A proline on a loop near the end of the target sits cupped by a nanobody's aromatic and aliphatic side chains. The target is a WGR domain-containing protein from Hyphomicrobiales, and the sequence used here may be just one domain of it.

Target sequence: MKIIAIRPAYAGAGKPLLAHFDVELHGSLRLYGLALRKTPDGRLRIIAPNANGKHAATFAPELADEITKAARVALSEGHPAYART

Starting nanobody: QVQLVESGGGLVQPGGSLRLSCAASGFTSDIYVMAWFRQAPGKEREGVSWLNLILDETTYVDSVKDRFTISRHNANNTVYLQMNMLKPEDTAIYYCAAVSLNNRSRPRGRIDYWGQGTQVTVSS

Folding the sequences together gives this model.
């Protein structure tokens, strides 16, 4: 899967919303406007896109974990510690 | 487009402490990582500490763990490096660095912006 775009929320320190993002699944499906949130215990969680006050999708736990990991990796790929010069 | 200005360097005795500051200005809205690097005389520049501004996560090179703390100001684009229990081997020019989100032309792992550096000298 591929993260297409990430838009930081910049809601302030301690606010749970971190970003909105768009994802492509298996080259076949694109989802736009997912939310990345931090739970009170520090874990990351995704929220499906909103449509008329409802979530536009639900995810099996394994897929939700994969999408969450991909979003985290995309935010970490430019991290200097992992890319020694 | 983004300017980084370090301050807080100086001369300190072994076991002492210093706090470095890095103020970021300009078009900072895409900056998602701020970091500290250092370069000792005759050595290559090395990473010291990193702060992911979106994930609010920190990383340290092993040689400074439990002695250095990276943090940020709540309200602006200022990042700090609190350096405690300083050793002579910490002597170096310390550079602030920043990475921009969505810079498609940047090779992976390269820094987008560098500060000019601030000297830290740990000596008796």
């Amino acid at each position: 899967m591929k993260i297409i775009a990430i838009r930081p929320a910049y809601a302030g320190a301690g606010k749970p919303l971190l970003a909105h993002f768009d994802v492509e699944l298996h080259g076949s499906l694109r989802l736009y406007g997912l939310a990345l949130r931090k739970t009170p215990d520090g874990r990351l969680r995704i929220i499906a896109p909103n449509a008329n006050g409802k979530h536009a999708a639900t995810f099996a736990p394994e897929l939700a974990d994969e999408i969450t990991k991909a979003a985290r990796v995309a935010l970490s790929e430019g991290h200097p510690a992992y890319a020694r010069t | 487009q983004v300017q980084l200005v370090e301050s807080g360097g100086g001369l300190v005795q072994p076991g002492g402490s210093l706090r470095l500051s890095c103020a970021a200005s300009g078009f900072t809205s895409d900056i998602y990582v701020m970091a500290w690097f250092r370069q000792a005389p005759g050595k290559e520049r090395e990473g010291v500490s990193w702060l992911n501004l979106i994930l609010d996560e920190t990383t340290y090179v092993d040689s400074v763990k439990d002695r250095f703390t990276i943090s940020r100001h709540n309200a602006n684009n200022t990042v700090y490096l609190q350096m405690n229990m300083l050793k002579p081997e910490d002597t170096a020019i310390y550079y602030c660095a920043a990475v921009s989100l969505n810079n498609r032309s940047r090779p992976r792992g390269r820094i987008d912006y560098w500060g000019q550096g601030t000297q830290v000298t740990v000596s008796s």

Numbering runs sequentially along each chain, with no antibody scheme, which makes that proline the target's P80. In the starting design, the binder's F37, W50, V99 and I111 surround it. The binder's second recognition loop, CDR2, also meets a target helix carrying R72 and L75, while CDR1 and CDR3 reach the target's Y10 and P8, respectively.

Every structure and binding effect here is a prediction, and nothing has been measured. Each candidate adds a mutation to the running best, initially the starting nanobody, and is compared with it.

## Candidate 1: S29P

With S29P in CDR1, computed binding stays about the same. The serine makes a backbone hydrogen bond with the target's Y10, whereas proline finds no lasting partner. The binder's T59 also loses touch with the target's H79. Neither contact appears essential in this setting, but nothing is gained, so serine stays.

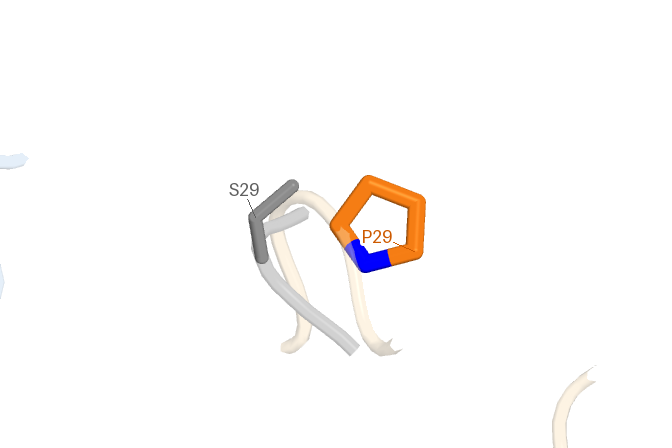
The binder's S29P, with the old side chain in gray and the new in orange; target residues are blue in close-ups, but none is near enough to draw here. These views use one predicted model apiece and draw its polar contacts as dashes; the description keeps to bonds found in a majority of the models.

## Candidate 2: I54V

I54V in CDR2 leaves computed binding essentially level. Isoleucine rests on a hydrophobic patch formed by the target's P8, L18 and L75, and valine reaches the same residues with one carbon less. Elsewhere, the binder's L55 and R108 pick up the target's R72 and Y82, respectively. The patch seems to accept either branched side chain, and the running best keeps isoleucine.

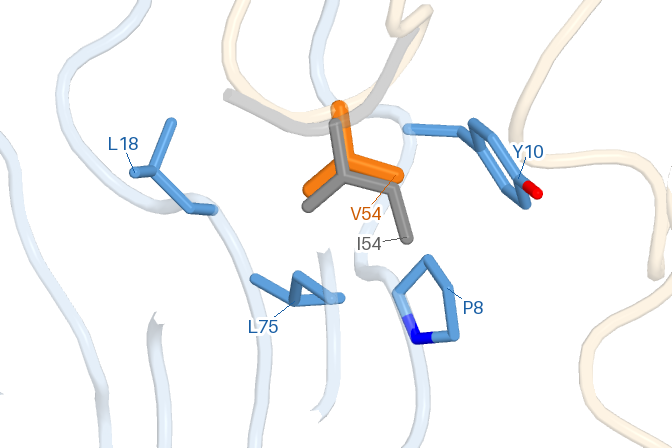
I54V beside the target's P8, Y10, L18 and L75.

## Candidate 3: L55F

Computed binding goes down sharply with L55F. This CDR2 leucine leans against the target's L75 and makes a backbone hydrogen bond with its K38. With phenylalanine, the complex cannot be modelled reliably, so there are no new contacts to read. A broad, rigid ring may simply not fit beside the helix. The mutation is dropped.

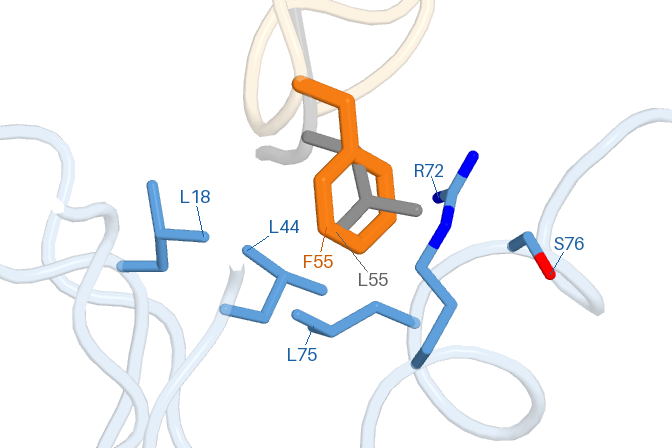
L55F among the target's L18, L44, R72, L75 and S76.

## Candidate 4: T59I

T59I, also in CDR2, makes little difference to computed binding. Threonine lies against the target's H79, while the more hydrophobic isoleucine meets its A81. The nanobody shifts, and its V33 now touches H79. This looks like an even trade of contacts along the target loop, and threonine is retained.

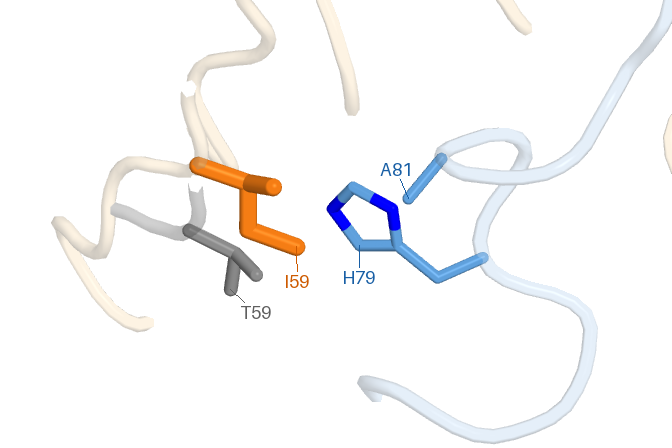
T59I with the target's H79 and A81.

## Candidate 5: I54Y

I54Y sends computed binding far down. Isoleucine's fit against the target's P8, L18 and L75 gives way to a complex with no trustworthy arrangement. Since valine is tolerated here, a reasonable inference is that tyrosine's long ring and polar tip are too much for this hydrophobic patch. The starting nanobody remains the running best.

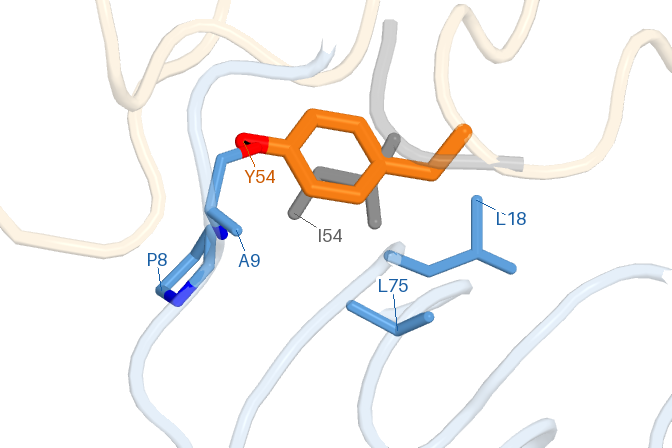
I54Y near the target's P8, A9, L18 and L75.

## Candidate 6: V33W

Computed binding goes up with V33W in CDR1. Valine only grazes the target's P80. Tryptophan spreads across the target's S76, G78, H79 and P80 and hydrogen bonds to the backbone of E77. Its indole offers a broad face and an NH donor, which plausibly suits a loop presenting both rings and exposed backbone.

The binder's Y32 also moves its hydrogen bond from the target's G78 backbone to that of E77. Framework residue R45 gains the target's A83, while the binder's T59 lets go of H79. V33W is carried forward.

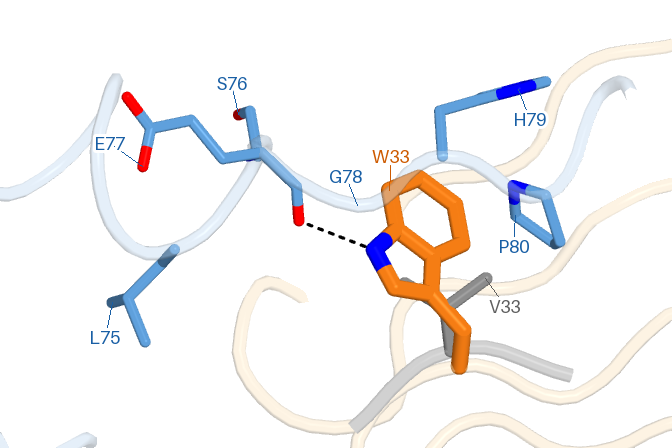
V33W along the target's L75, S76, E77, G78, H79 and P80.

## Candidate 7: R104S

R104S in CDR3 leaves computed binding about where it is. Neither arginine nor serine holds a persistent contact with the target in this comparison, which probably explains why removing a long, charged side chain costs so little. The running best keeps arginine.

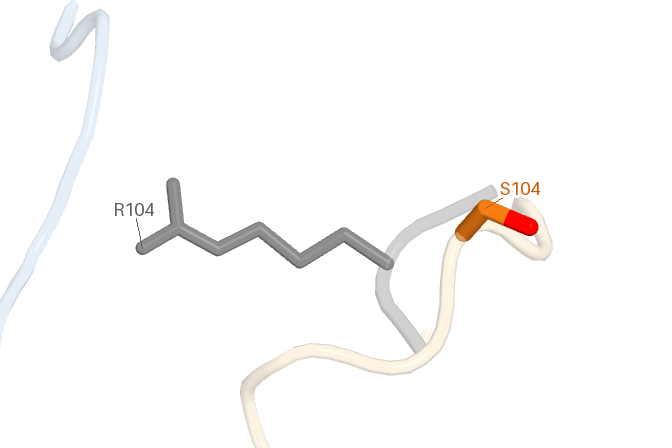
R104S with the old binder laid onto the new pose, and no target residue close enough to draw.

## Candidate 8: L101F

With L101F in CDR3, computed binding goes up by a wide margin. Leucine touches only the target's P8 in the running best, but phenylalanine reaches its I6, P8 and L75. The binder's L55 also gains contact with the target's R72. The flat, nonpolar ring likely fills the space between strand and helix better than leucine does. The running best now carries V33W and L101F.

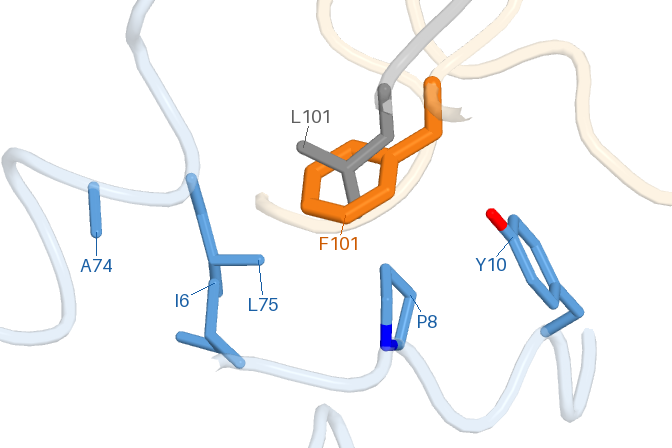
L101F amid the target's I6, P8, Y10, A74 and L75.

## Candidate 9: N52T

N52T in CDR2 takes computed binding steeply down. Asparagine hydrogen bonds to the backbone of the target's L75, and the threonine variant yields no dependable model of the complex. Threonine can also donate a hydrogen bond, but it is shorter and branches close to the main chain, so it may not reach the same partner. Asparagine stays.

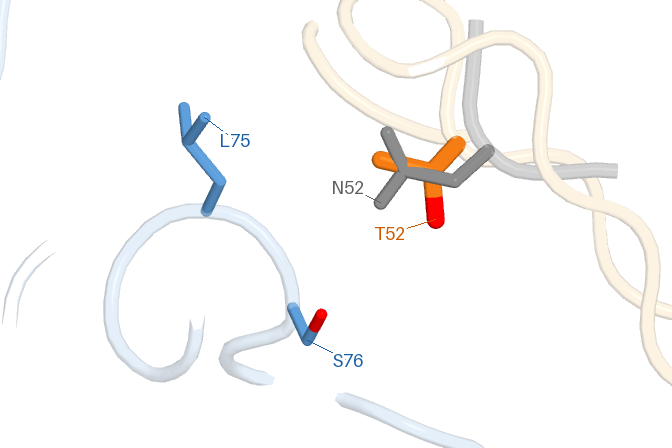
N52T next to the target's L75 and S76.

## Candidate 10: W33S

Computed binding goes down heavily with W33S. Tryptophan covers the target loop and bonds to its E77 backbone, while serine merely brushes G78, H79 and P80. The binder's Y32 moves from the target's E77 to G78, and its L55 loses the backbone hydrogen bond with the target's K38. Removing the indole appears to cost surface contact and unsettle other positions too, so tryptophan is kept.

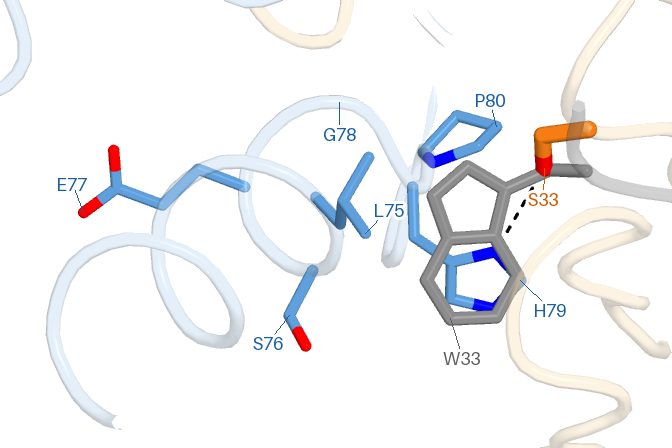
W33S beside the target segment from L75 to P80.

## Candidate 11: S29P

S29P, now tried alongside V33W and L101F, makes computed binding go up. Serine and proline both only skim the target's Y10, so the contacts do not explain the gain. Proline restricts the backbone and might steady CDR1, but any such benefit must depend on context, since the same mutation is neutral in the starting design. S29P joins the running best.

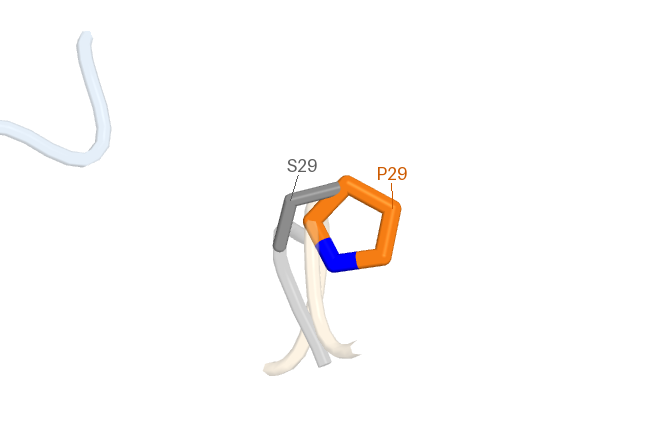
S29P in close-up, with no target residue near enough to appear.

## Candidate 12: W33V

Restoring valine with W33V brings computed binding down a long way. Valine still touches the target's H79 and P80, but gives up S76, G78 and the hydrogen bond to the E77 backbone. The binder's D30, Y32 and F37 also lose their packing against the target's Y10, E77 and Y82, respectively, although its F101 gains the target's L75. Hydrophobicity without tryptophan's reach seems insufficient, and the mutation is discarded.

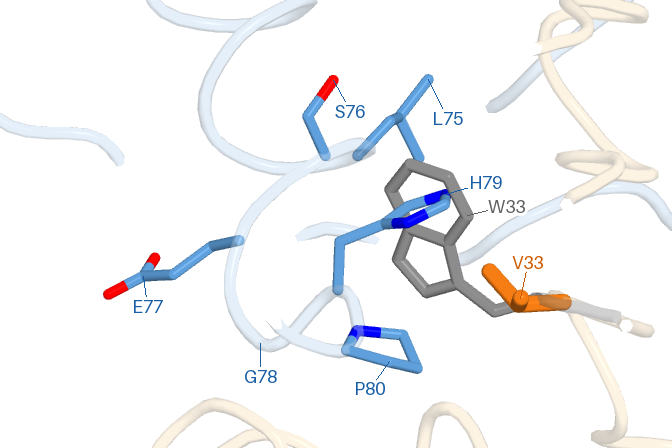
W33V against the target's L75 through P80.

## Candidate 13: F101Y

F101Y drives computed binding sharply down. Phenylalanine rests on the target's P8 in the running best. Tyrosine keeps that contact, adds the target's I6 and hydrogen bonds to its backbone, while the binder's D30 swaps packing for a backbone hydrogen bond at the target's Y10.

These contacts do not account for the loss. One possibility is that pulling the hydroxyl out of water costs more than its new bond returns. Phenylalanine stays.

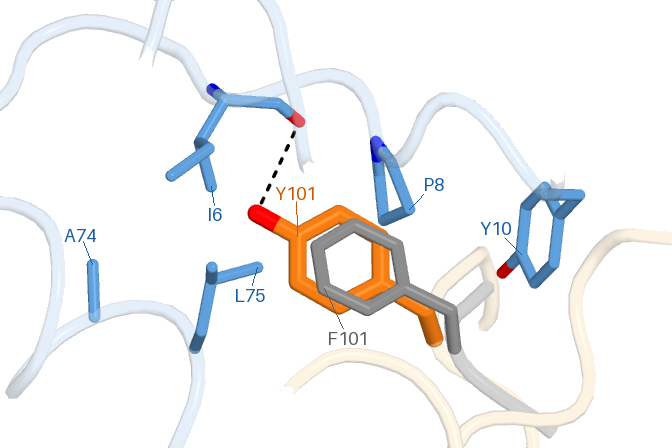
F101Y with the target's I6, P8, Y10, A74 and L75.

## Candidate 14: F101E

Computed binding goes far down with F101E. Glutamate abandons the target's P8 and makes only glancing contact with its Y10. The binder's Y32 trades packing at the target's E77 for Y10, and framework residue F37 loses the target's Y82 and A83. A charged carboxylate is probably a poor match for this nonpolar surface, and the running best is unchanged.

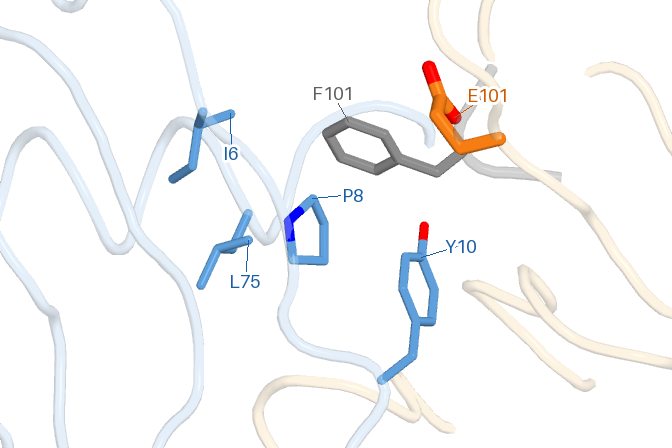
F101E near the target's I6, P8, Y10 and L75.

## Candidate 15: Y32W

Y32W in CDR1 pushes computed binding down by a large amount. Tyrosine lies against the target's E77 and hydrogen bonds to its backbone. Tryptophan covers more, touching the target's L75, E77 and G78, and bonds to the L75 backbone instead. The wider footprint does not explain the drop, though the extra bulk or relocated bond may strain the fit. Tyrosine is retained.

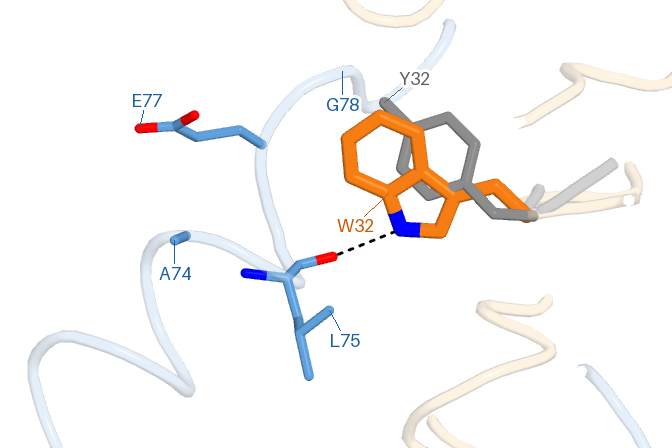
Y32W beside the target's A74, L75, E77 and G78.

## Candidate 16: W33S

When W33S is tried with P29 in place, computed binding again goes down steeply. Tryptophan's broad hold on the target loop shrinks to H79, which serine touches and hydrogen bonds to. The binder's Y32 leaves its packing at the target's E77 and bonds to the G78 and H79 backbones, while its D30 and F37 lose the target's Y10 and Y82. The new polar contacts apparently cannot replace the indole, which stays.

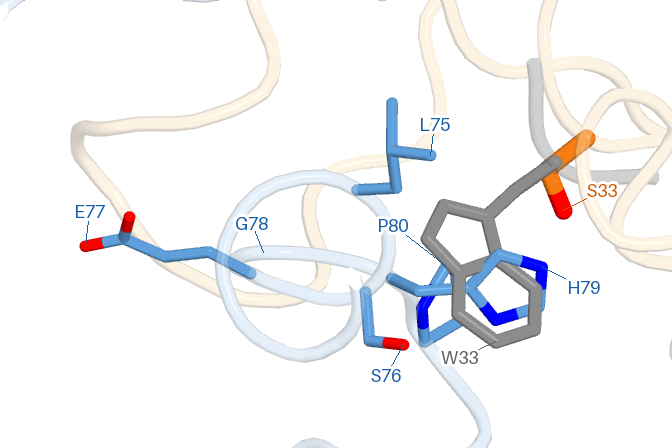
W33S with the target's L75, S76, E77, G78, H79 and P80.

## Candidate 17: L55Y

With L55Y, computed binding goes down severely. Leucine by now nestles against R72, L75 and S76 of the target helix, and keeps its backbone hydrogen bond with the target's K38. The tyrosine variant cannot be placed with any certainty. Phenylalanine fares similarly here, which points to ring bulk more than the hydroxyl as the likely problem. Leucine is kept.

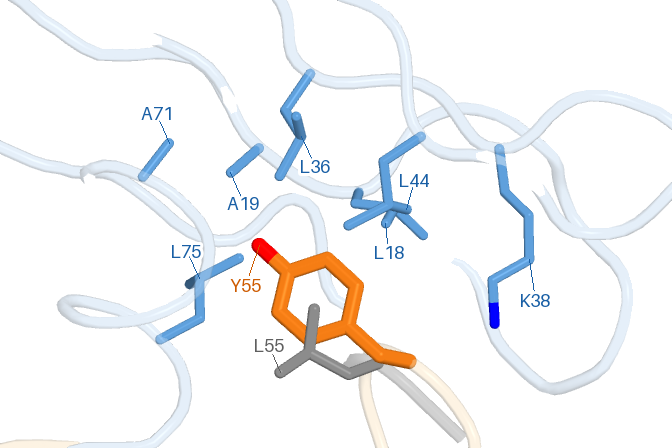
L55Y laid onto the earlier design's pose, among the target's L18, A19, L36, K38, L44, A71 and L75.

## Candidate 18: I54M

I54M pulls computed binding far down. Isoleucine sits firmly on the target's P8, Y10, L18 and L75, whereas methionine only brushes P8, L18, K38 and L75. The binder's D56 gains a salt bridge with the target's K38, and the binder's own R72, in the framework, loses the target's A13. Methionine is hydrophobic too, so its long, flexible shape is the likelier mismatch. Isoleucine stays.

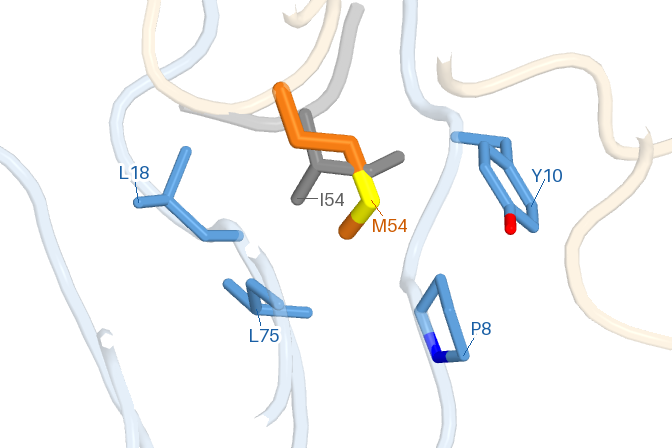
I54M over the target's P8, Y10, L18 and L75.

## Candidate 19: W50Y

Computed binding holds roughly steady with W50Y in CDR2. Tyrosine lacks tryptophan's hydrogen bond to the target's P80 backbone, but still lies against H79, P80 and A81. The binder's A35 and F37 gain P80 and its I111 gains the target's A83, while F37 leaves the target's Y82 and A83 and the binder's W33 leaves the target's G78. Either aromatic ring seems to serve, and the running best keeps tryptophan.

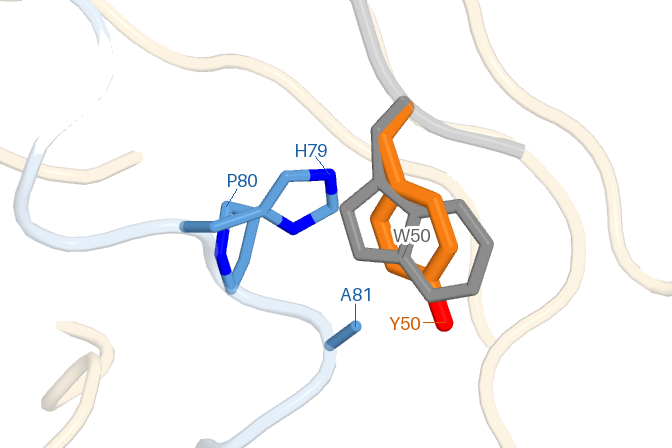
W50Y next to the target's H79, P80 and A81.

## The resulting design

The best design overall is candidate 11, carrying S29P, V33W and L101F. Its computed binding is far above that of the starting nanobody, and its interface is predicted with confidence.

Final nanobody: QVQLVESGGGLVQPGGSLRLSCAASGFTPDIYWMAWFRQAPGKEREGVSWLNLILDETTYVDSVKDRFTISRHNANNTVYLQMNMLKPEDTAIYYCAAVSFNNRSRPRGRIDYWGQGTQVTVSS

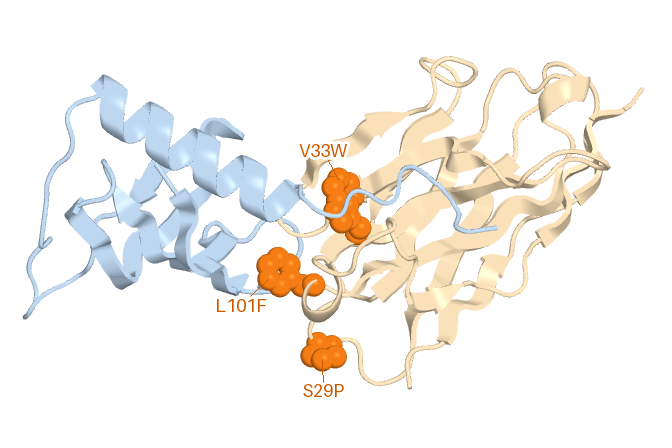
The whole final complex, with the target in pale blue, the binder in pale orange and the side chains that differ from the start as orange spheres.

## What this target wants from a binder

Along the target segment from S76 to P80, the predictions favor tryptophan at binder position 33, where it combines broad coverage with a hydrogen bond to the target backbone. Valine and serine fall far short. Next door at 32, tyrosine is preferred to tryptophan, while position 50 accepts either ring against the target's H79, P80 and A81.

On the hydrophobic surface around the target's P8, L18 and L75, the predictions favor nonpolar side chains of particular shapes: phenylalanine at binder position 101, compact isoleucine or valine at 54, and leucine at 55. Asparagine at 52 supplies a hydrogen bond to the target's L75 backbone. Proline at binder position 29 helps computed binding in the design that already has W33 and F101, for reasons the contacts leave open.

The choices to avoid in the binder, going by these predictions, are small residues at 33, a hydroxyl or negative charge at 101, aromatic rings at 54 or 55, methionine at 54, threonine at 52 and extra bulk at 32. An added contact or hydrogen bond does not by itself raise computed binding, which appears to depend more on whether a side chain's shape and polarity match the surface it meets.